# Designing a minibinder against GreA

A methionine on a loop of the target, the transcription elongation factor GreA from Eubacteriales, nestles among aromatic, aliphatic and arginine side chains of a 71-residue minibinder. All structures and outcomes here are computational, with every shift in binding predicted, not measured.

Target: MYNYLTKEAIDKLKEEIEHRKVVVRRKINEDLKEARAQGDLSENFEYKAAKRDRAHNESRIRYLEKMIRTAKIIKDTISEDQVGIGKTVYLKFPKEKESEAFNIVTTIEADPMNNKISIESPLGSAIYKHTSGDRVAVKSPEGQYYVEIEGVE

Starting binder: SEEEERRELRRRLRSPDREEGIDAAVRLLFELAGVPPSPPRMDGYRAALREMDPEEGFFYLWDEVERIRAQ

In silico complex, binder last:
């Protein structure tokens, strides 16, 4: 399984990692220091909150470093009419009367609630490089379904 | 309570059956957020979670719950 990223996405991840290591981690350490000055640490809500923030920040750093380490650069040539990263695709689902717009993005940019899907998701990978007019099968844990590609921009 | 919701989300992500746990956690996301699930959106979260350990998966999904509830 590959984690496909653009060079621009990798650069953004490196910037986030730097910010989290230099700015965010230091702020959390200051928060922990101040919370410890207030006494009983086991019942201190500010201390518990700062520890949770630290766990979150460190987890995010670890994850982003993994994504960079395992990244494969997208080198495919995508024609103007093909589904690919950076495109808006209009998809019609079974039993739906209207198509929905989706943005095709890299894995780290994915935002499923806002219809930003990665080319590595079942839907994204199934429609990748297809063109308007194609009917494509998608395999999901809920079963196989079809989508019609009504437009690519 | 939110503490109970967070505990259940963590429990699902820690399932010995990783794929079942991811699937259950994604379903819980949609329930907690109050948004109708759909296969493409659920699959998007499943794909993301496969690249995450349970701790990052928890923060990822809980941040989503909070973001959606704040709207």
């Amino acid at each position: 399984m590959y984690n496909y990223l653009t060079k621009e996405a990798i650069d953004k991840l490196k910037e986030e990692i730097e910010h989290r290591k230099v700015v965010v981690r230091r702020k959390i350490n200051e928060d922990l220091k101040e919370a410890r000055a207030q006494g009983d640490l086991s019942e201190n809500f500010e201390y518990k909150a700062a520890k949770r923030d630290r766990a979150h920040n460190e987890s995010r750093i670890r994850y982003l470093e993994k994504m960079i380490r395992t990244a494969k650069i997208i080198k495919d040539t995508i024609s103007e009419d093909q589904v690919g990263i950076g495109k808006t695709v209009y998809l019609k689902f079974p039993k739906e009367k209207e198509s929905e717009a989706f943005n095709i993005v890299t894995t780290i940019e994915a935002d499923p609630m806002n219809n930003k899907i990665s080319i590595e998701s079942p839907l994204g990978s199934a429609i990748y490089k297809h063109t308007s007019g194609d009917r494509v099968a998608v395999k999901s844990p809920e079963g196989q379904y079809y989508v019609e590609i009504e437009g690519v921009e | 309570s939110e503490e109970e919701e967070r505990r259940e989300l963590r429990r699902r992500l820690r399932s010995p059956d990783r794929e079942e746990g991811i699937d259950a956690a994604v379903r819980l996301l949609f329930e907690l957020a109050g948004v109708p699930p759909s296969p493409p959106r659920m699959d998007g979260y499943r794909a993301a979670l496969r690249e995450m350990d349970p701790e990052e998966g928890f923060f990822y999904l809980w941040d989503e719950v909070e973001r959606i509830r704040a709207q």

Each mutant is made from the incumbent, the best design so far, and compared with it. Edits are always to the binder and carry forward only where stated.

## Helix 3 and the approach to helix 4

Problem. Binder R46, in helix 3, touches target P141 and forms a salt bridge with E142, while the binder's loop residue M52 rests on target Y63. What do R46Y and M52W do together?

Solution. The calculation strongly disfavors them. It finds no reliable placement for the binder, so contacts cannot tell us which edit is responsible.

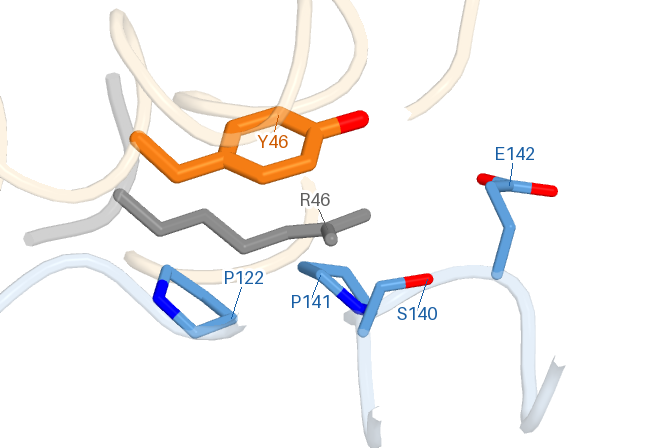
R46Y near target P141 and E142, with the old side chain gray, the new one orange and target residues blue. Only one of the repeated predictions is pictured each time, with dashes for its possible hydrogen bonds; some don't hold up in repeat predictions, and the text doesn't count them.

Problem. In helix 4, E55 lies against target S59 and pairs with R62. How does E55Y fare?

Solution. The mutant is less likely to bind, by the model. Tyrosine only grazes S59, and binder E56 loses its backbone hydrogen bond to that serine. The missing charge pair probably contributes.

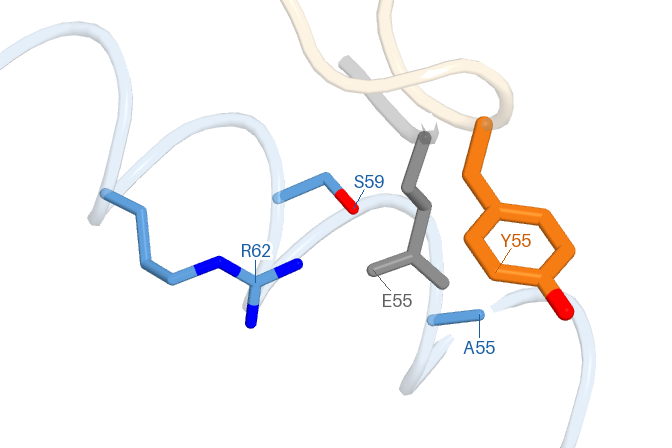
E55Y beside target S59 and R62.

Problem. What if R46V alone replaces the arginine that meets target P141 and E142?

Solution. Binding becomes much less likely in the model. Valine makes no lasting target contact, and binder M42 leaves E142, suggesting that arginine's reach and charge secure this loop.

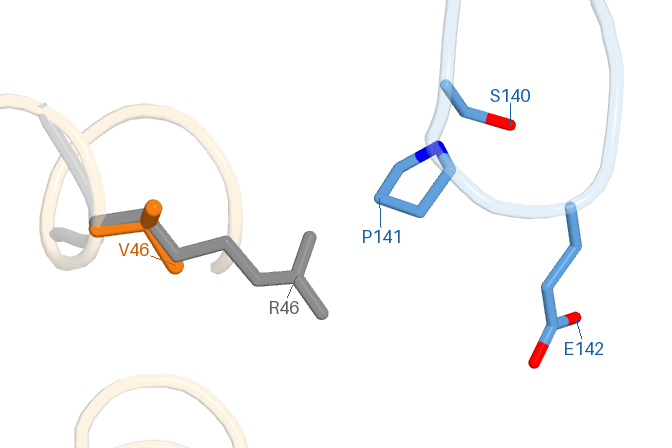
R46V facing target S140, P141 and E142.

Problem. Binder Y45 covers target P112 and M113, and binder F59 lies along target A55, H56 and S59. What follows from Y45I with F59W?

Solution. The pair is heavily disfavored by the calculation. Isoleucine keeps both partners, while tryptophan trades S59 for target R52. Binder E51 also loses its salt bridge to target K66. The altered shapes may shift the binder, but their effects cannot be separated.

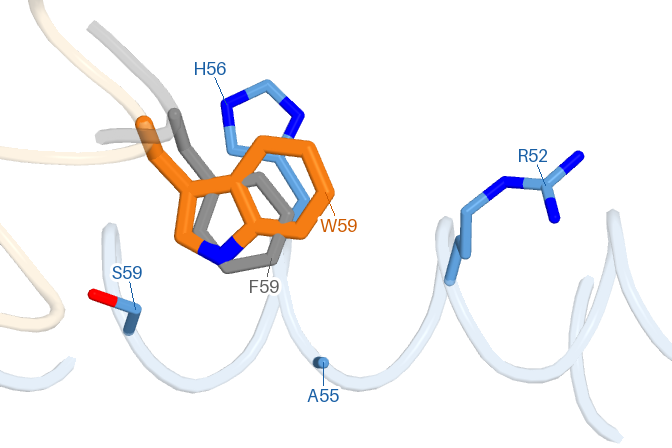
F59W against target R52, A55, H56 and S59.

Problem. A48, in helix 3, has no steady partner on the target. What does A48I do?

Solution. The calculation favors it, and this mutant becomes the incumbent. Isoleucine reaches target A110 and P112, probably burying nonpolar surface that alanine is too short to cover.

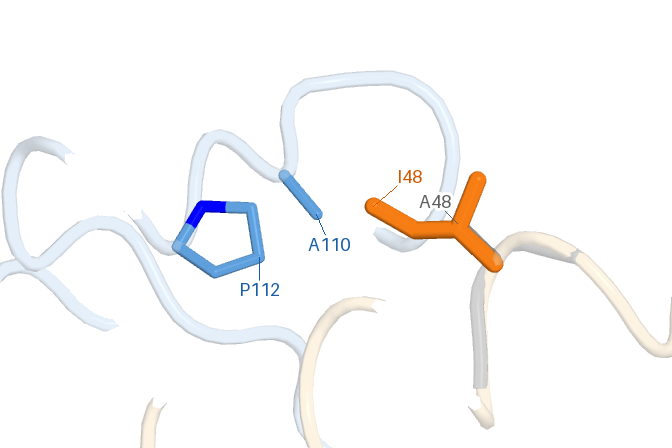
A48I with target A110 and P112.

Problem. Binder D43 touches target P122 and hydrogen-bonds to S140, close to the like charge of E142. What happens when D43V joins Y45L, which replaces the ring on target P112 and M113?

Solution. By the model, this mutant is far less likely to bind. No dependable complex emerges, leaving the cause unresolved.

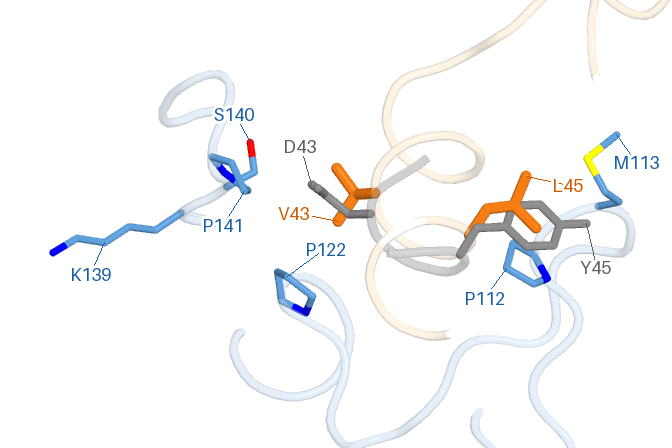
D43V and Y45L among target P112, M113, P122 and S140.

## Around the loop between helices 3 and 4

Problem. Binder M52 leans on target Y63. How does the similarly sized but polar M52Q compare?

Solution. It is disfavored by the calculation. Glutamine still touches Y63, but its amide is probably a poorer partner for an aromatic ring than methionine's nonpolar, sulfur-bearing chain.

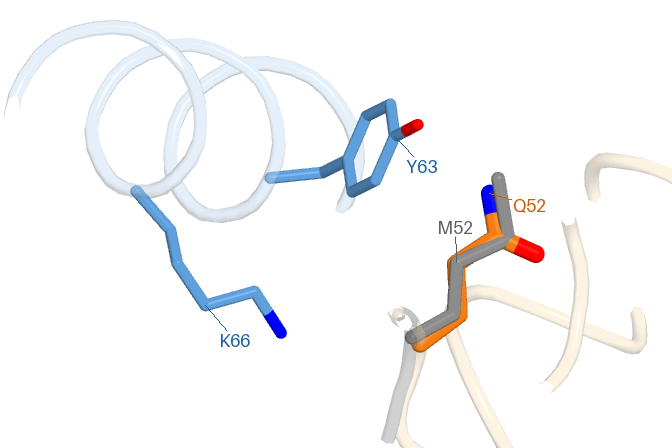
M52Q near target Y63 and K66.

Problem. Binder E51 touches target M1, and its backbone hydrogen-bonds to K66. Does shortening it with E51D matter?

Solution. Predicted binding is essentially unchanged, and the incumbent stays. Aspartate retains the backbone bond, which needs no particular side chain, and holds its negative charge near target E120.

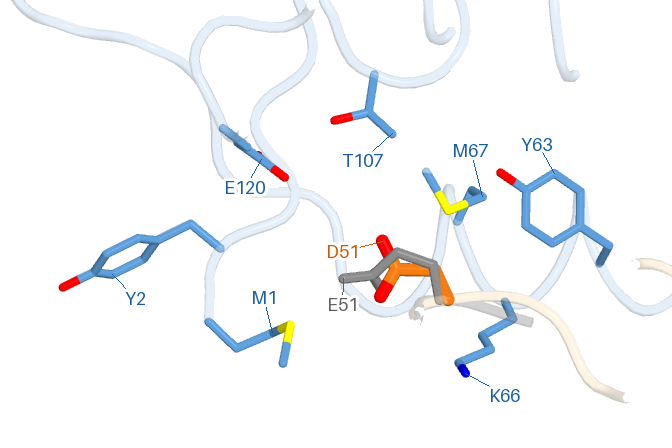
E51D among target M1, K66 and E120.

## The end of helix 4 and the face of helix 3

Problem. In helix 4, D63 hydrogen-bonds to target H56, and I68 contacts target M113. What comes of D63P with I68Y?

Solution. The model makes binding much less likely. Proline loses H56, while tyrosine touches M113 and target N114. Proline lacks a backbone amide hydrogen and may distort the helix, though tyrosine's bulk could also contribute.

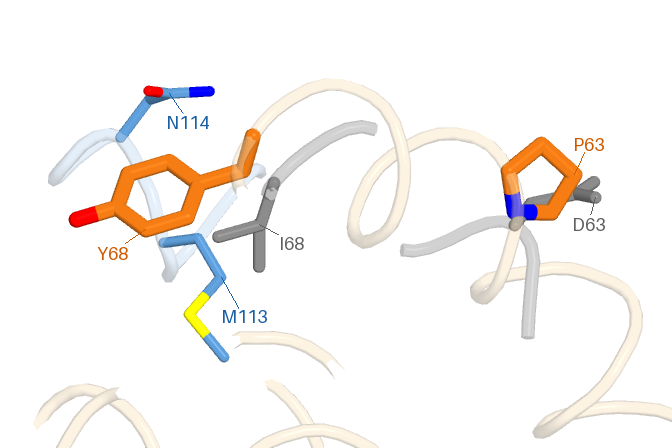
I68Y and D63P with target M113 and N114, the old binder laid onto the new pose.

Problem. Binder D43 meets target P122 and S140, while binder E56 lies against target S59 and Y63. How does D43Q with E56D fare?

Solution. This combination is strongly disfavored by the calculation. Glutamine turns to target Y145, and the shorter D56 leaves Y63 but pairs with target R62. Binder R27 and M42 both lose target E142, so the new contacts apparently fail to repay the losses.

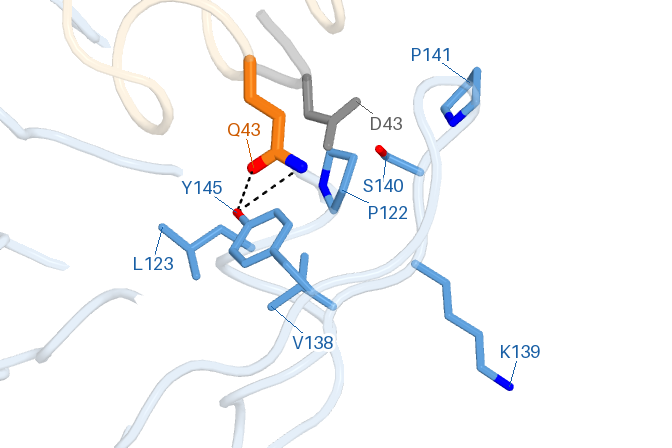
D43Q near target P122, S140 and Y145.

Problem. D43H alone removes the acid that bonds to target S140 beside the negative E142. What is the effect?

Solution. The mutant is far less likely to bind, by the model. Histidine hydrogen-bonds to E142 but leaves target P122, and binder M42 and R46 lose packing against the target loop. The ring probably fits poorly where compact aspartate sits.

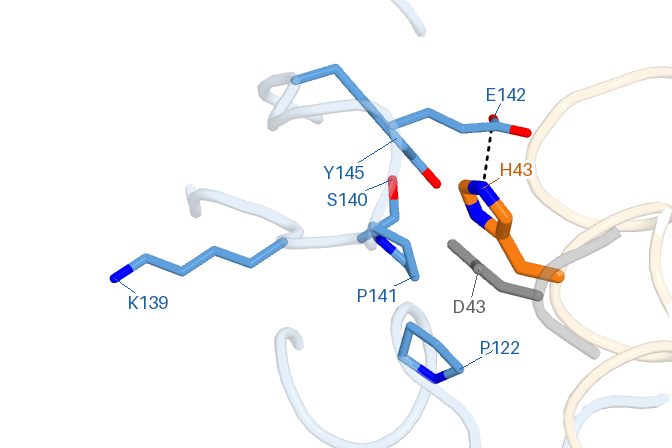
D43H among target P122, S140, E142 and Y145.

Problem. Binder R41 lies over target P112 and M113, hydrogen-bonding to N115 and the P112 backbone. What if R41H accompanies D43H, beside target S140?

Solution. The calculation disfavors the pair by a wide margin. H41 preserves arginine's contacts, and H43 even bonds to S140, yet it again misses target P122, and binder R27 and M42 lose target E142. A bond to S140 seems insufficient without the surrounding fit.

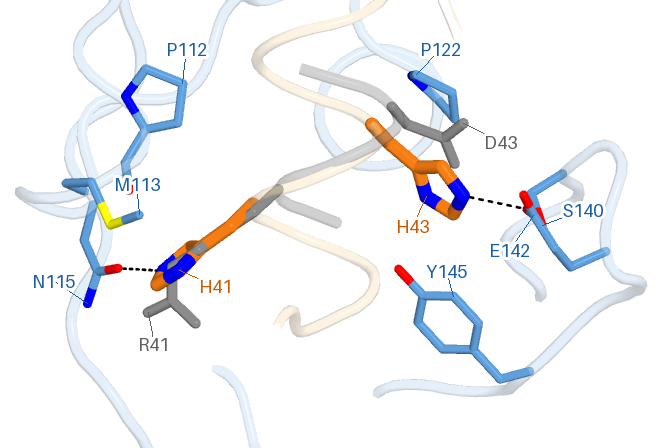
D43H and R41H with target P112, M113, N115 and S140.

Problem. Binder R46 engages target P141 and E142, and binder I48 covers target A110 and P112. What do R46I and I48V do?

Solution. They make binding less likely in the model. I46 keeps P141 without the salt bridge, V48 merely brushes target T107 and A110, and binder D43 loses its bond to target S140. Lost charge and shorter reach may both count.

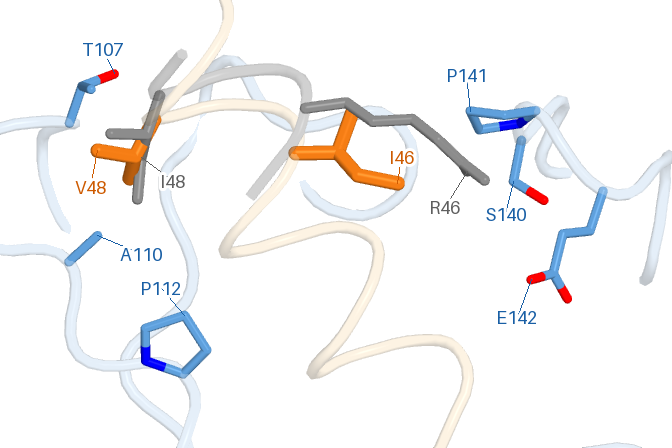
R46I and I48V near target T107, A110, P141 and E142.

## The end of helix 3 and its adjoining loop

Problem. R6, in helix 1, has no stable target contact, whereas binder E51 meets target M1 and K66. How does R6Q with E51Q compare?

Solution. The mutant is favored by the calculation, and both edits enter the incumbent. Q51 adds packing against target M67 and T107, plausibly helped by shedding negative charge near target E120. Q6 gains no partner, making E51Q the likelier cause, although neither edit is tested alone.

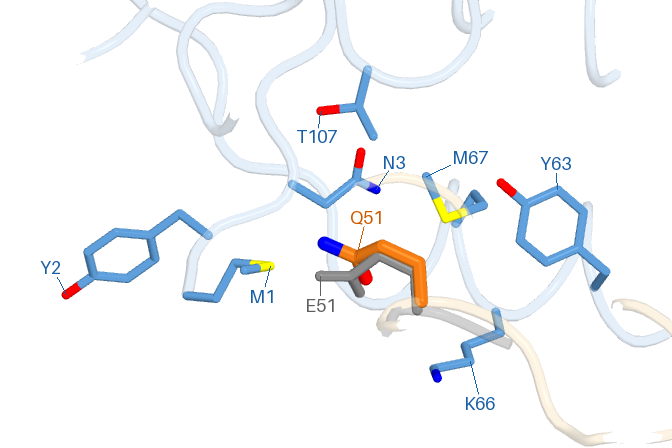
E51Q among target M1, K66, M67 and T107.

Problem. Binder Q51 now touches target M1, M67 and T107. What does a positive charge, through Q51R, bring?

Solution. The model finds binding about equally likely, so glutamine stays. Arginine keeps M67 and T107 and pairs with target E120, but binder R41 loses target N115 and binder A47 loses target S121. Gains and losses may cancel.

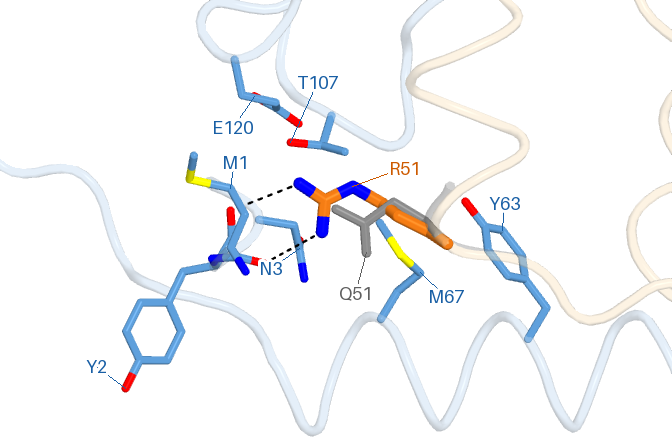
Q51R beside target M67, T107 and E120.

Problem. M52I puts a branched hydrocarbon in place of the methionine on target Y63. What results?

Solution. The calculation strongly disfavors it. Y63 contact survives, but binder E55 leaves target S59, and binder E56 loses its bond to the backbone of target R60. Taken with M52Q, this suggests that the position needs flexibility as well as nonpolar character.

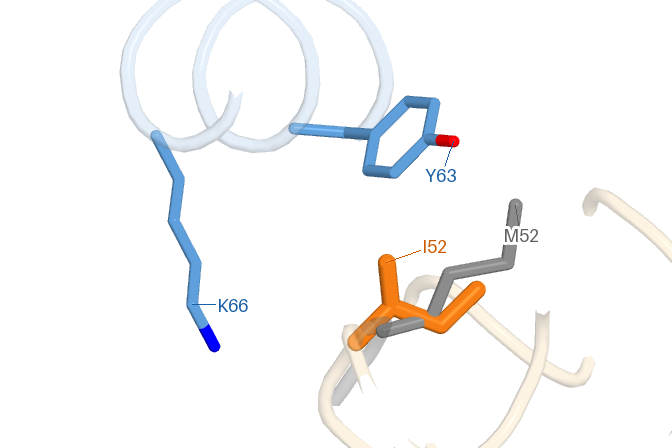
M52I next to target Y63 and K66.

Problem. A47, in helix 3, touches target S121. How does A47V fare?

Solution. This mutant is more likely to bind, by the model, and takes over as incumbent. Valine keeps S121 and adds target T107 and E120. Fuller packing appears to outweigh losses elsewhere, including the bond from binder R41 to target N115.

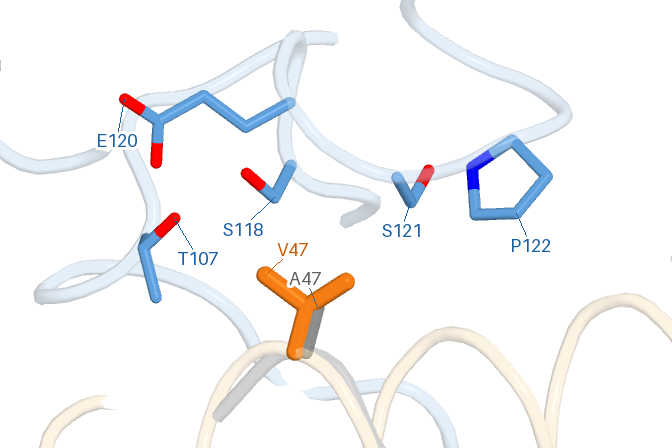
A47V against target T107, E120 and S121.

## The edge around target E142 and Y145

Problem. R27, in helix 2, forms a salt bridge with target E142, while G57, in helix 4, has no regular target partner. What do R27H and G57A change?

Solution. The calculation has no clear preference, so neither is kept. Histidine scarcely reaches E142, alanine finds no partner, and binder R41 gains a bond to the backbone of target P112. The salt bridge may be dispensable, or its loss may be offset.

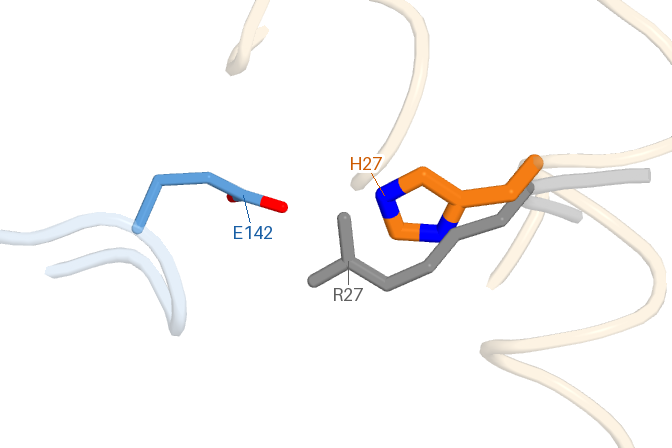
R27H opposite target E142.

Problem. At the start of helix 3, P39 rests on target Y145, and D43 meets target P122 and S140. What follows from P39I with D43M?

Solution. Binding is much less likely, according to the model. No trustworthy arrangement emerges to explain why. The result resembles those of the other D43 replacements, though P39I may contribute.

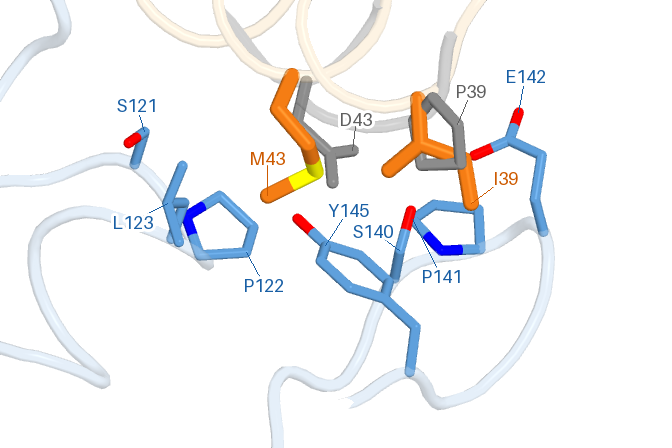
D43M and P39I near target P122, S140 and Y145, the mutant laid onto the earlier design's pose.

## The whole interface

The best design carries R6Q, A47V, A48I and E51Q, and the calculation strongly favors it over the start, with a confidently predicted interface.

Final binder: SEEEEQRELRRRLRSPDREEGIDAAVRLLFELAGVPPSPPRMDGYRVILRQMDPEEGFFYLWDEVERIRAQ

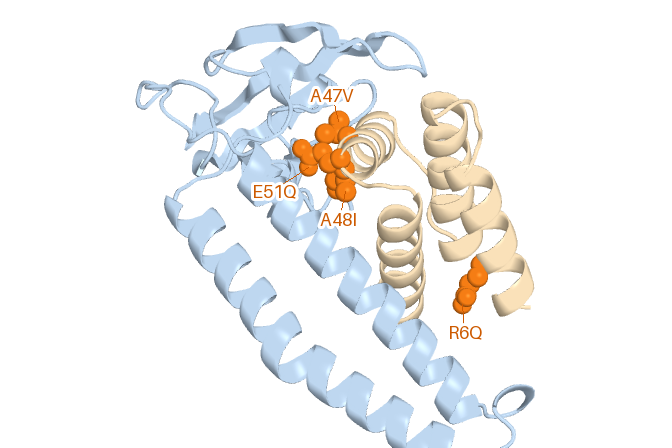
The final complex, target pale blue and binder pale orange, with side chains that differ from the start as orange spheres.

The predictions favor an interface centered on binder helix 3: compact aspartate at 43 against target P122 and S140, arginine at 46 reaching target P141 and E142, and valine at 47 and isoleucine at 48 filling the space beside target T107, A110 and P112. At binder position 51, glutamine or arginine appears preferable to an acid.

Along the target's helix, they favor flexible, nonpolar methionine at binder position 52 against Y63, and glutamate at 55 opposite R62. They discourage replacing binder D43, removing the charge at 46, or making 52 polar or branched. Keeping binder Y45, F59 and I68 and avoiding proline within helix 4 also seem prudent, though that evidence comes only from paired edits.